Interviewer: Which surface does this minibinder cover on its target, a DsrE family protein from Pseudomonadota?

The target sequence is: MFRQSILNRVSSLCAAFMLAASASAPTLAAEGYDKQKVVYHLNEYGPQKQTAVLRNVQNHLNAVGADNIELAVVMHGNGLSLLLYPDSLSETKMKEANADDQMQARIAGLKQQGVAFKICANTLKGRNVEMDDLYDADDADIVPSGVAEIAKLQAQGYTYLKP

The 88-residue starting binder is: SSEERAEALIERFEELMKRFAEALEEKNREEAYKVALEMRDVMRELAEIIGNSELIELFAEEAYEFMENYSPDFPFTREEFEELLRSQ

Here is the predicted structure of the unmutated complex.
């Protein structure tokens, strides 16, 4: 008989606990950080220089939080070597192909954190590079012009960074 | 607004890039030259609106490399082509 009274008290406490939790959620949402929008311009050869750029991107994500930044890396000209498979180099007009296993892992890690890697269509055509020559490249990654994409992103409020 | 103007200029630039590629493929020197000047004028206005003066130099470099790859017998040297894009 008293066992039923105890069960009713437990049920009432759970209901009150659920209501209190619901009341707290809107307050937390109101204290979010302002989002940053940044574009990193990558147009140079040099796997050490390119690695340093990707480390800067990672440090930027760590400092701001990956959910508080819209980050794009625009590759055009010599910068497309970041994605170029070494085995494909001789079929292109590129002088370097820097997408070895270690570089692929860096790129994959940044993509998983929401970094967009944008590919200049003019560079593909001008350097005789095919999409299958590029590590993890998708048609959605292609932009008509790297220069025009930088201008477009800046017009949308992106900060331009060229380390 | 200047943002709306920049978007319109980017759309125009993209259209001009198609015309440039077509002119180079057809070896139509007069059209390629004319389109390159139109693209430069668009990029000059974009550079001013955005406050990024590097866009002009980057455009000149990208356009020359593209032209050289499509039309290696094109009659301009790199210096002549870049001078053309800067002087008008």
């Amino acid at each position: 008989m008293f066992r039923q009274s105890i069960l009713n008290r437990v049920s009432s406490l759970c209901a009150a606990f659920m209501l209190a939790a619901s009341a707290s959620a809107p307050t937390l949402a109101a204290e979010g950080y302002d989002k940053q929008k940044v574009v990193y311009h990558l147009n140079e050869y040099g796997p050490q220089k390119q690695t340093a750029v990707l480390r800067n991107v990672q440090n930027h994500l760590n400092a701001v939080g990956a959910d508080n930044i819209e980050l794009a890396v625009v590759m055009h000209g010599n910068g497309l070597s970041l994605l170029l498979y070494p085995d494909s180099l001789s079929e292109t007009k590129m002088k370097e192909a820097n997408a070895d296993d270690q570089m692929q892992a860096r790129i994959a890690g940044l993509k998983q954190q929401g970094v967009a890697f944008k590919i200049c269509a003019n560079t593909l055509k001008g350097r005789n590079v095919e999409m299958d020559d590029l590590y993890d490249a998708d048609d959605a990654d292609i932009v008509p012009s790297g220069v025009a994409e930088i201008a477009k992103l800046q017009a949308q409020g992106y900060t331009y960074l060229k380390p | 607004s200047s943002e709306e103007r920049a978007e319109a200029l980017i759309e125009r630039f993209e259209e001009l890039m198609k015309r440039f590629a077509e002119a180079l493929e057809e070896k139509n020197r007069e059209e390629a030259y004319k389109v390159a000047l139109e693209m430069r004028d668009v990029m000059r206005e974009l550079a001013e609106i955005i406050g990024n003066s590097e866009l002009i130099e980057l455009f000149a470099e990208e356009a020359y490399e593209f032209m050289e790859n499509y039309s290696p017998d094109f009659p301009f040297t790199r210096e002549e082509f870049e001078e053309l894009l800067r002087s008008q």

Designer: It covers a target helix bearing V147, A148, I150 and A151, nearby strand residues H41 and Y160, and a polar area around N122, R127 and S145. All structures and binding effects here are computed, and confirming them would take experiments.

Interviewer: Each candidate is built on the best design so far, the reference, and compared with it. What does I50->L do in the binder's second helix?

Designer: It is predicted to be very helpful and is carried forward. Both side chains rest against target A151, Q154 and A155, so leucine's different branching may simply fit that surface better. Binder E14 also gains a salt bridge to target K152.

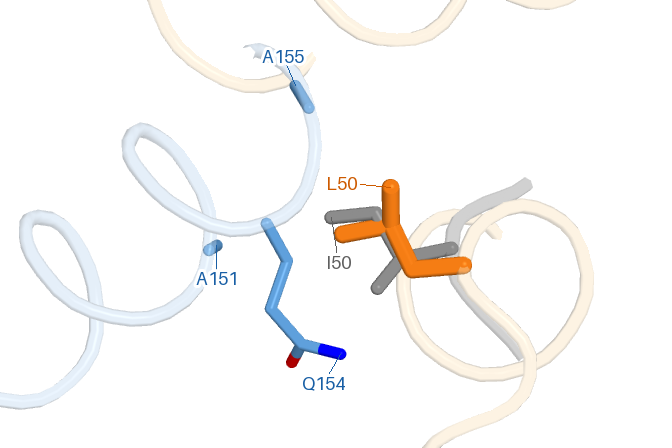
I50->L is shown with the old side chain gray, the new one orange, and target A151, Q154 and A155 blue. Dashes in these pictures mark polar contacts in a single prediction; some don't hold up in repeat predictions, and the text doesn't count them.

Interviewer: What about I10->W in the first helix?

Designer: Predicted binding is far weaker. I10 sits against target A151 and K152, whereas the tryptophan candidate has no reliable bound arrangement. The large ring probably lacks room.

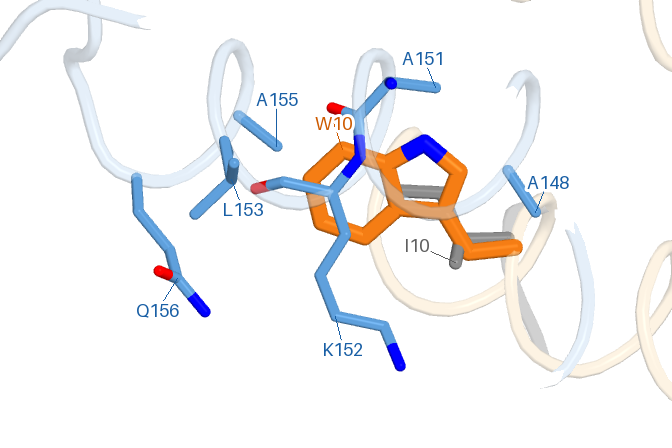
I10->W is overlaid on the earlier pose beside target A148, A151 and K152.

Interviewer: And I10->L together with E65->D in the third helix?

Designer: The pair is computed to be favorable, and both enter the reference. L10 keeps the contacts with target A151 and K152, while D65 retains the salt bridge to target R127 and now also packs against it. Binder L55, L58 and E62 gain contacts with target V147, H76 and C120, respectively, although E14 loses its salt bridge and N69 its hydrogen bond to the target's G126 backbone. Closer seating may explain the gain, but neither substitution can be credited alone.

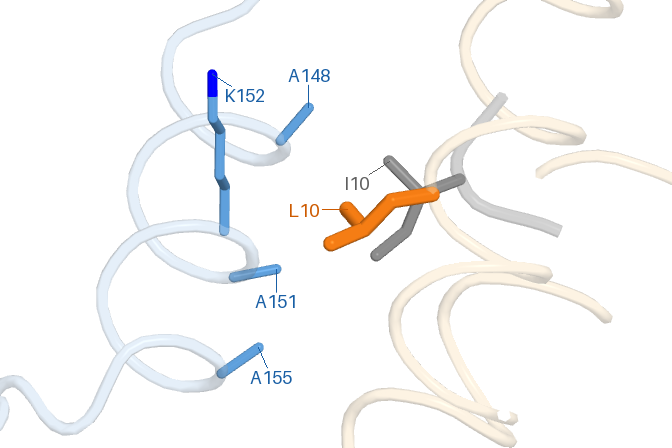
I10->L is shown with target A148, A151, K152 and A155.

Interviewer: How does E3->L with L55->K fare?

Designer: The predicted effect is strongly negative. In the reference, E3 in the first helix only grazes target A155, while L55 in the third lies against target V147 and I150. The candidate cannot be placed confidently, perhaps because burying lysine's charge on that nonpolar patch is costly.

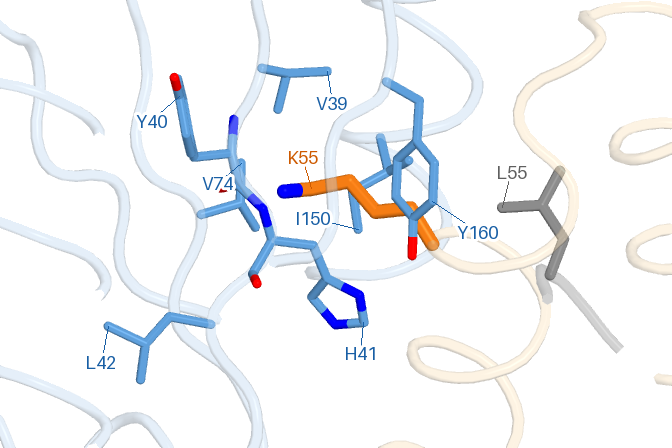
L55->K is overlaid on the earlier pose near target H41, I150 and Y160.

Interviewer: What happens with N52->Y and E61->R?

Designer: They are predicted to be very harmful, leaving no dependable model of the complex. Binder loop residue N52 normally hydrogen-bonds to target Q154 and touches Y160, while E61 in the third helix just brushes target N43. Tyrosine may not fit asparagine's small polar niche, but the two effects cannot be separated.

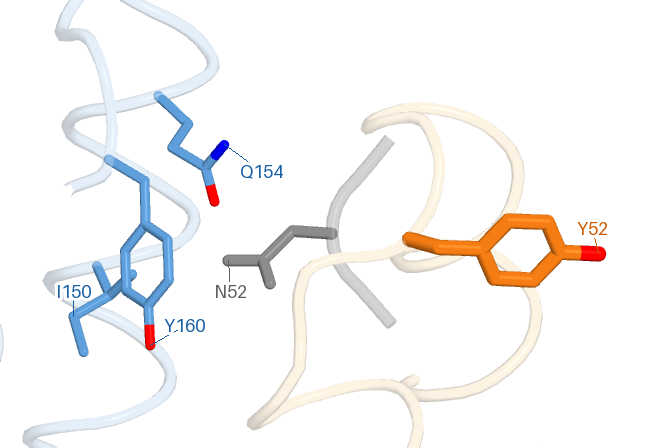
N52->Y is overlaid on the earlier pose with target I150, Q154 and Y160.

Interviewer: And S2->W with I49->F?

Designer: This candidate is computed to be highly unfavorable, and its placement is uncertain. Neither original residue, in the first and second helices respectively, touches the target consistently, so the contacts do not explain it.

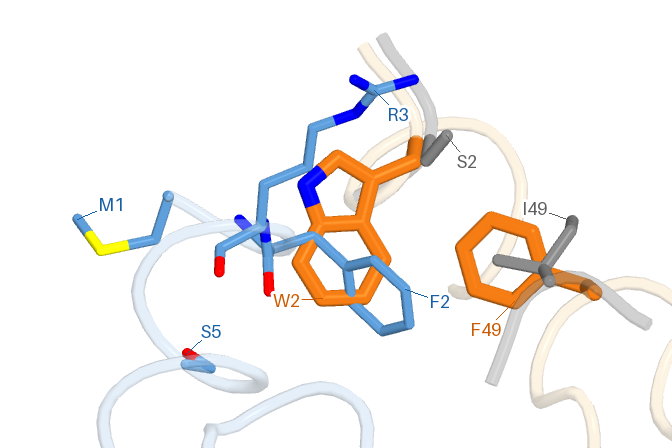
S2->W and I49->F are overlaid on the earlier pose with target M1, F2, R3 and S5.

Interviewer: What does E62->D do in the third helix?

Designer: Predicted binding is weaker. E62 hydrogen-bonds to target N122, S145 and the backbone of G146 and V147, where a helix begins and exposed amide groups suit a carboxylate. Aspartate keeps the S145 and backbone bonds and adds one to target H76, but loses touch with N122 and C120. Binder L55 also leaves target V147. The shorter acid seems unable to span the whole site.

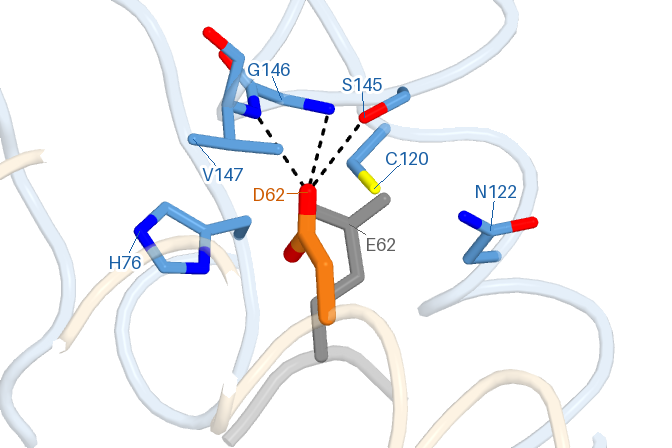
E62->D is shown among target H76, N122, S145, G146 and V147.

Interviewer: How about L10->W?

Designer: It is predicted to be very harmful. Leucine's packing on target A151 and K152 gives way to an uncertain complex. As with I10->W, excess bulk is the likely cause.

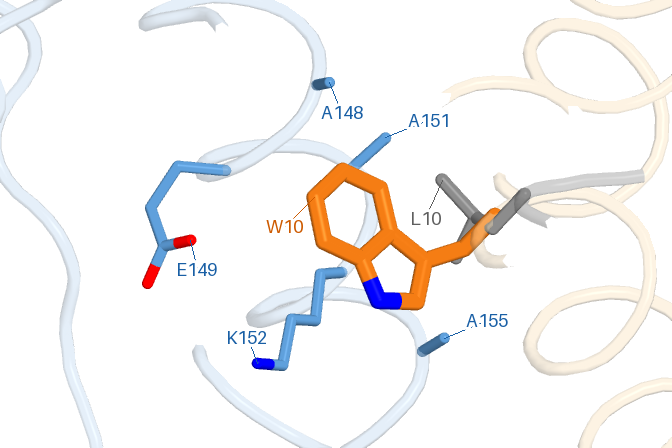
L10->W is shown beside target A148, A151 and K152.

Interviewer: And S2->D?

Designer: The predicted effect is strongly negative, with no trustworthy placement of the binder. S2 has no lasting target contact, so the reason is unclear.

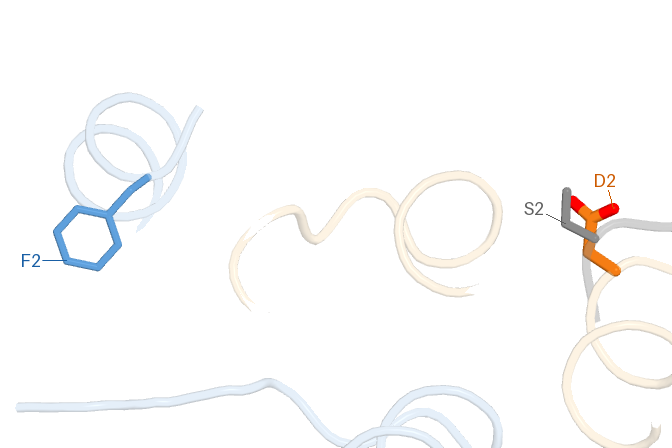
S2->D is shown with target F2.

Interviewer: What does E3->L do alone?

Designer: It is predicted to be harmless, but brings no clear gain and is not kept. Leucine packs against target A155, which glutamate hardly reaches. This points to L55->K as the damaging part of the earlier pair.

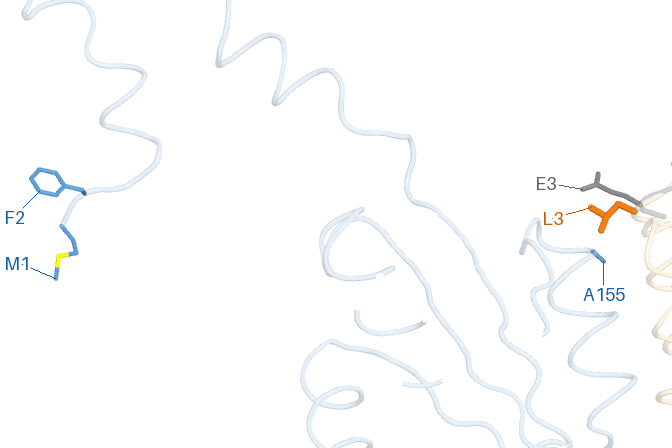
E3->L is shown with target M1, F2 and A155.

Interviewer: What about N69->G in the third helix?

Designer: The predicted effect is positive, and this candidate becomes the reference. N69 touches target K125 and G126 and hydrogen-bonds to the K125 backbone, whereas glycine only skims them. Meanwhile, binder E68 gains a salt bridge to target K93. Removing the side chain may let its neighbors settle better.

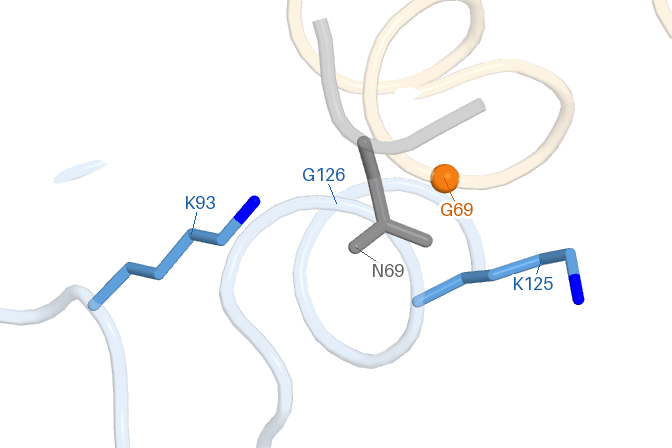
N69->G is shown near target K93, K125 and G126.

Interviewer: How does E3->P with E62->A turn out?

Designer: Predicted binding is much weaker, and no convincing complex emerges. Alanine cannot make E62's side-chain hydrogen bonds, a plausible cause. E3 has little contact to lose, but proline could also disturb the start of its helix.

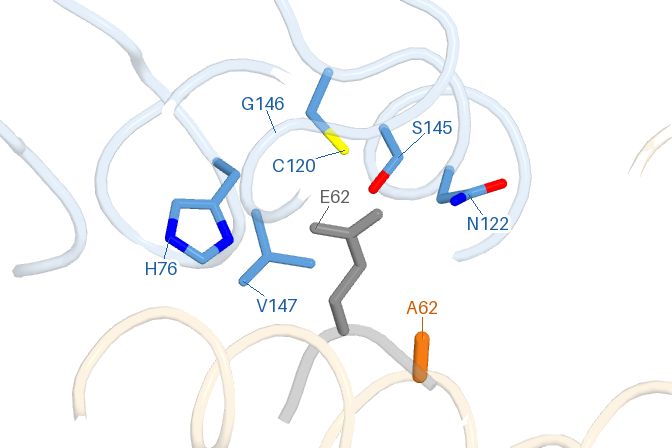
E62->A is overlaid on the earlier pose among target N122, S145, G146 and V147.

Interviewer: And E62->D with F66->A, a helical turn along?

Designer: The pair is computed to be unfavorable. Here D62 bonds to target N122 and S145 but misses the G146 and V147 backbone, again suggesting insufficient reach. A66 still touches target N122, as F66 does. Binder D65 shifts its packing from target R127 to T123, and binder L10 loses target A148. The alanine's own share is unresolved.

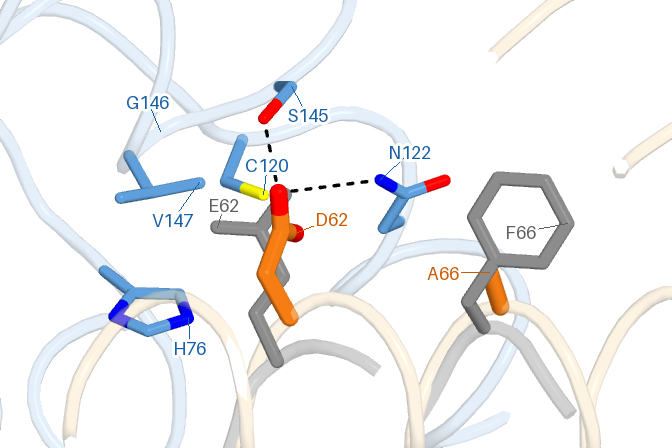
E62->D and F66->A are shown with target C120, N122, S145 and V147.

Interviewer: What follows from D65->N?

Designer: It is predicted to be very harmful. Aspartate's salt bridge and packing with target R127 are reduced to a hydrogen bond, and binder E68 loses its bridge to target K93. Since the two side chains are similar in size, the negative charge appears to be what matters.

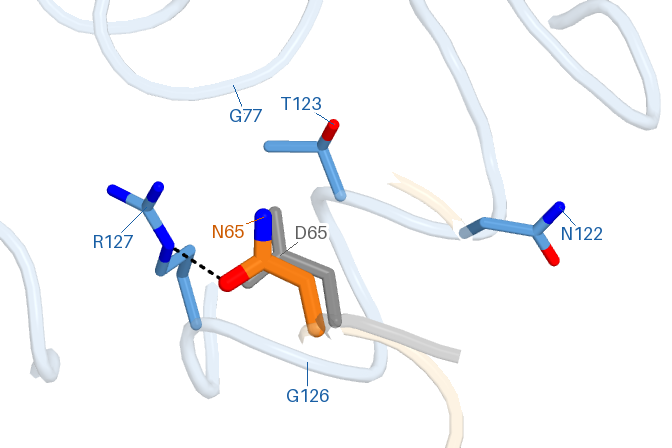
D65->N is shown near target N122, T123 and R127.

Interviewer: What about F13->K in the first helix?

Designer: It is computed to be highly unfavorable. Lysine keeps phenylalanine's contact with target A148 and adds a hydrogen bond to S145. However, binder M17 loses target S145, binder L55 loses target V147, and E62 loses its bond to the V147 backbone. A flexible, charged chain may support the surrounding interface less well than the ring.

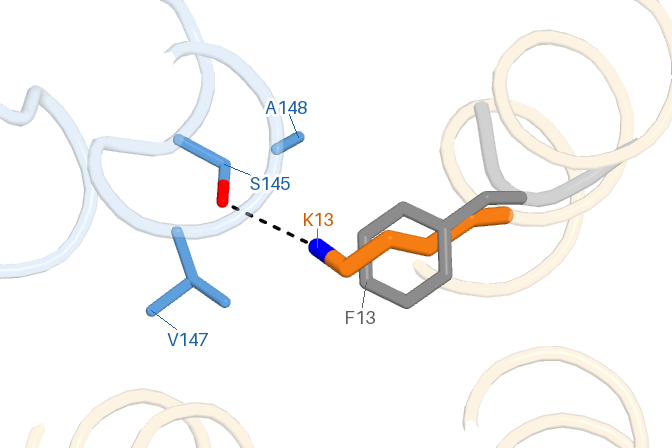
F13->K is shown with target S145, V147 and A148.

Interviewer: And L55->I combined with D65->K?

Designer: The predicted effect is strongly negative, with no reliable bound position. Lysine replaces the acid paired with target R127 and probably repels it. Isoleucine may also fit target V147 and I150 less well than leucine, so either could contribute.

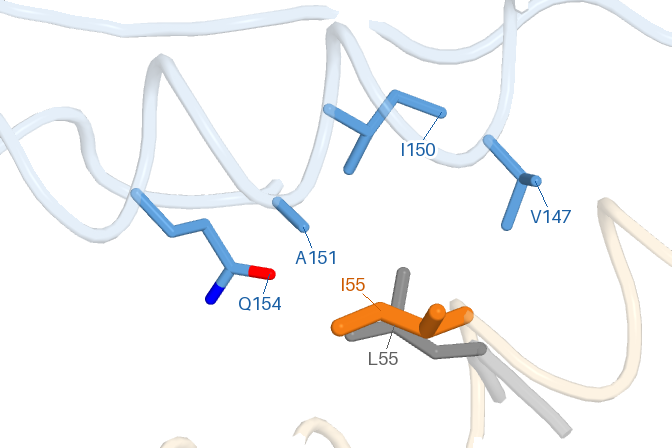
L55->I is overlaid on the earlier pose beside target V147, I150, A151 and Q154.

Interviewer: How does F13->M fare?

Designer: Predicted binding is far weaker. Methionine fails to maintain the contact with target A148, and binder L55 again loses target V147. Together with the lysine result, this suggests that the ring's shape matters and that being nonpolar is not enough.

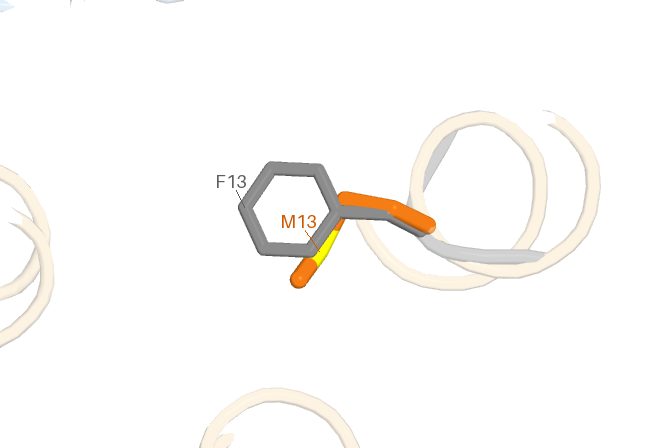
F13->M is shown with the old binder overlaid on the new pose and no target residue close enough to draw.

Interviewer: What does E68->L do in the third helix?

Designer: The predicted effect is about neutral, so the reference stays. Leucine gives up the salt bridge to target K93 and merely brushes G126. That bridge therefore looks dispensable, and is a doubtful explanation for the benefit of N69->G.

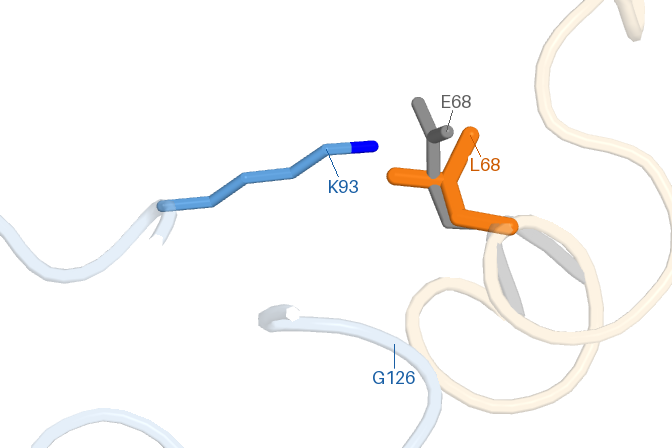
E68->L is shown with target K93 and G126.

Interviewer: Which design comes out best overall?

Designer: The one carrying I10->L, I50->L, E65->D and N69->G. Its predicted binding is far stronger than the starting binder's, and its interface is modelled with confidence.

Its sequence is: SSEERAEALLERFEELMKRFAEALEEKNREEAYKVALEMRDVMRELAEILGNSELIELFAEEAYDFMEGYSPDFPFTREEFEELLRSQ

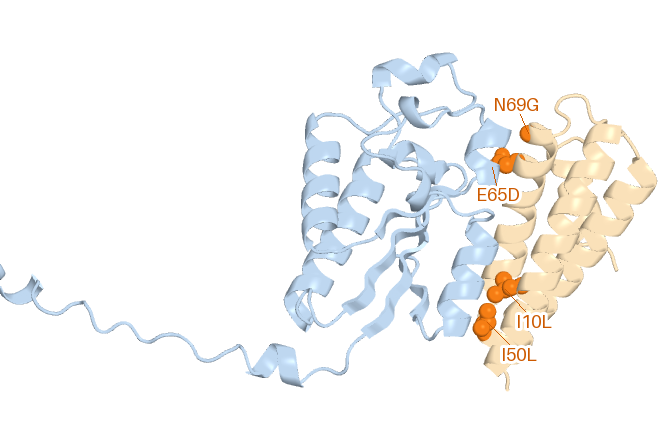
The whole final complex is shown with the target pale blue, the binder pale orange, and side chains that differ from the start as orange spheres.

Interviewer: So what does this target want from a binder?

Designer: The predictions favor well-fitted nonpolar side chains along the target helix from V147 to A155: leucine at binder positions 10, 50 and 55, and phenylalanine at 13. Binder M43 and L58 add packing, though neither is varied, and N52 supplies a hydrogen bond to target Q154. On the polar side, they favor glutamate at 62, long enough to reach both target N122 and the G146 and V147 backbone, an acid at 65 facing target R127, and glycine over asparagine at 69.

They argue against tryptophan at 10, lysine or methionine at 13, lysine at 55, shortening E62 and removing the charge at 65. Positions 3 and 68 tolerate leucine, while replacing S2 calls for caution even though its contacts give no warning.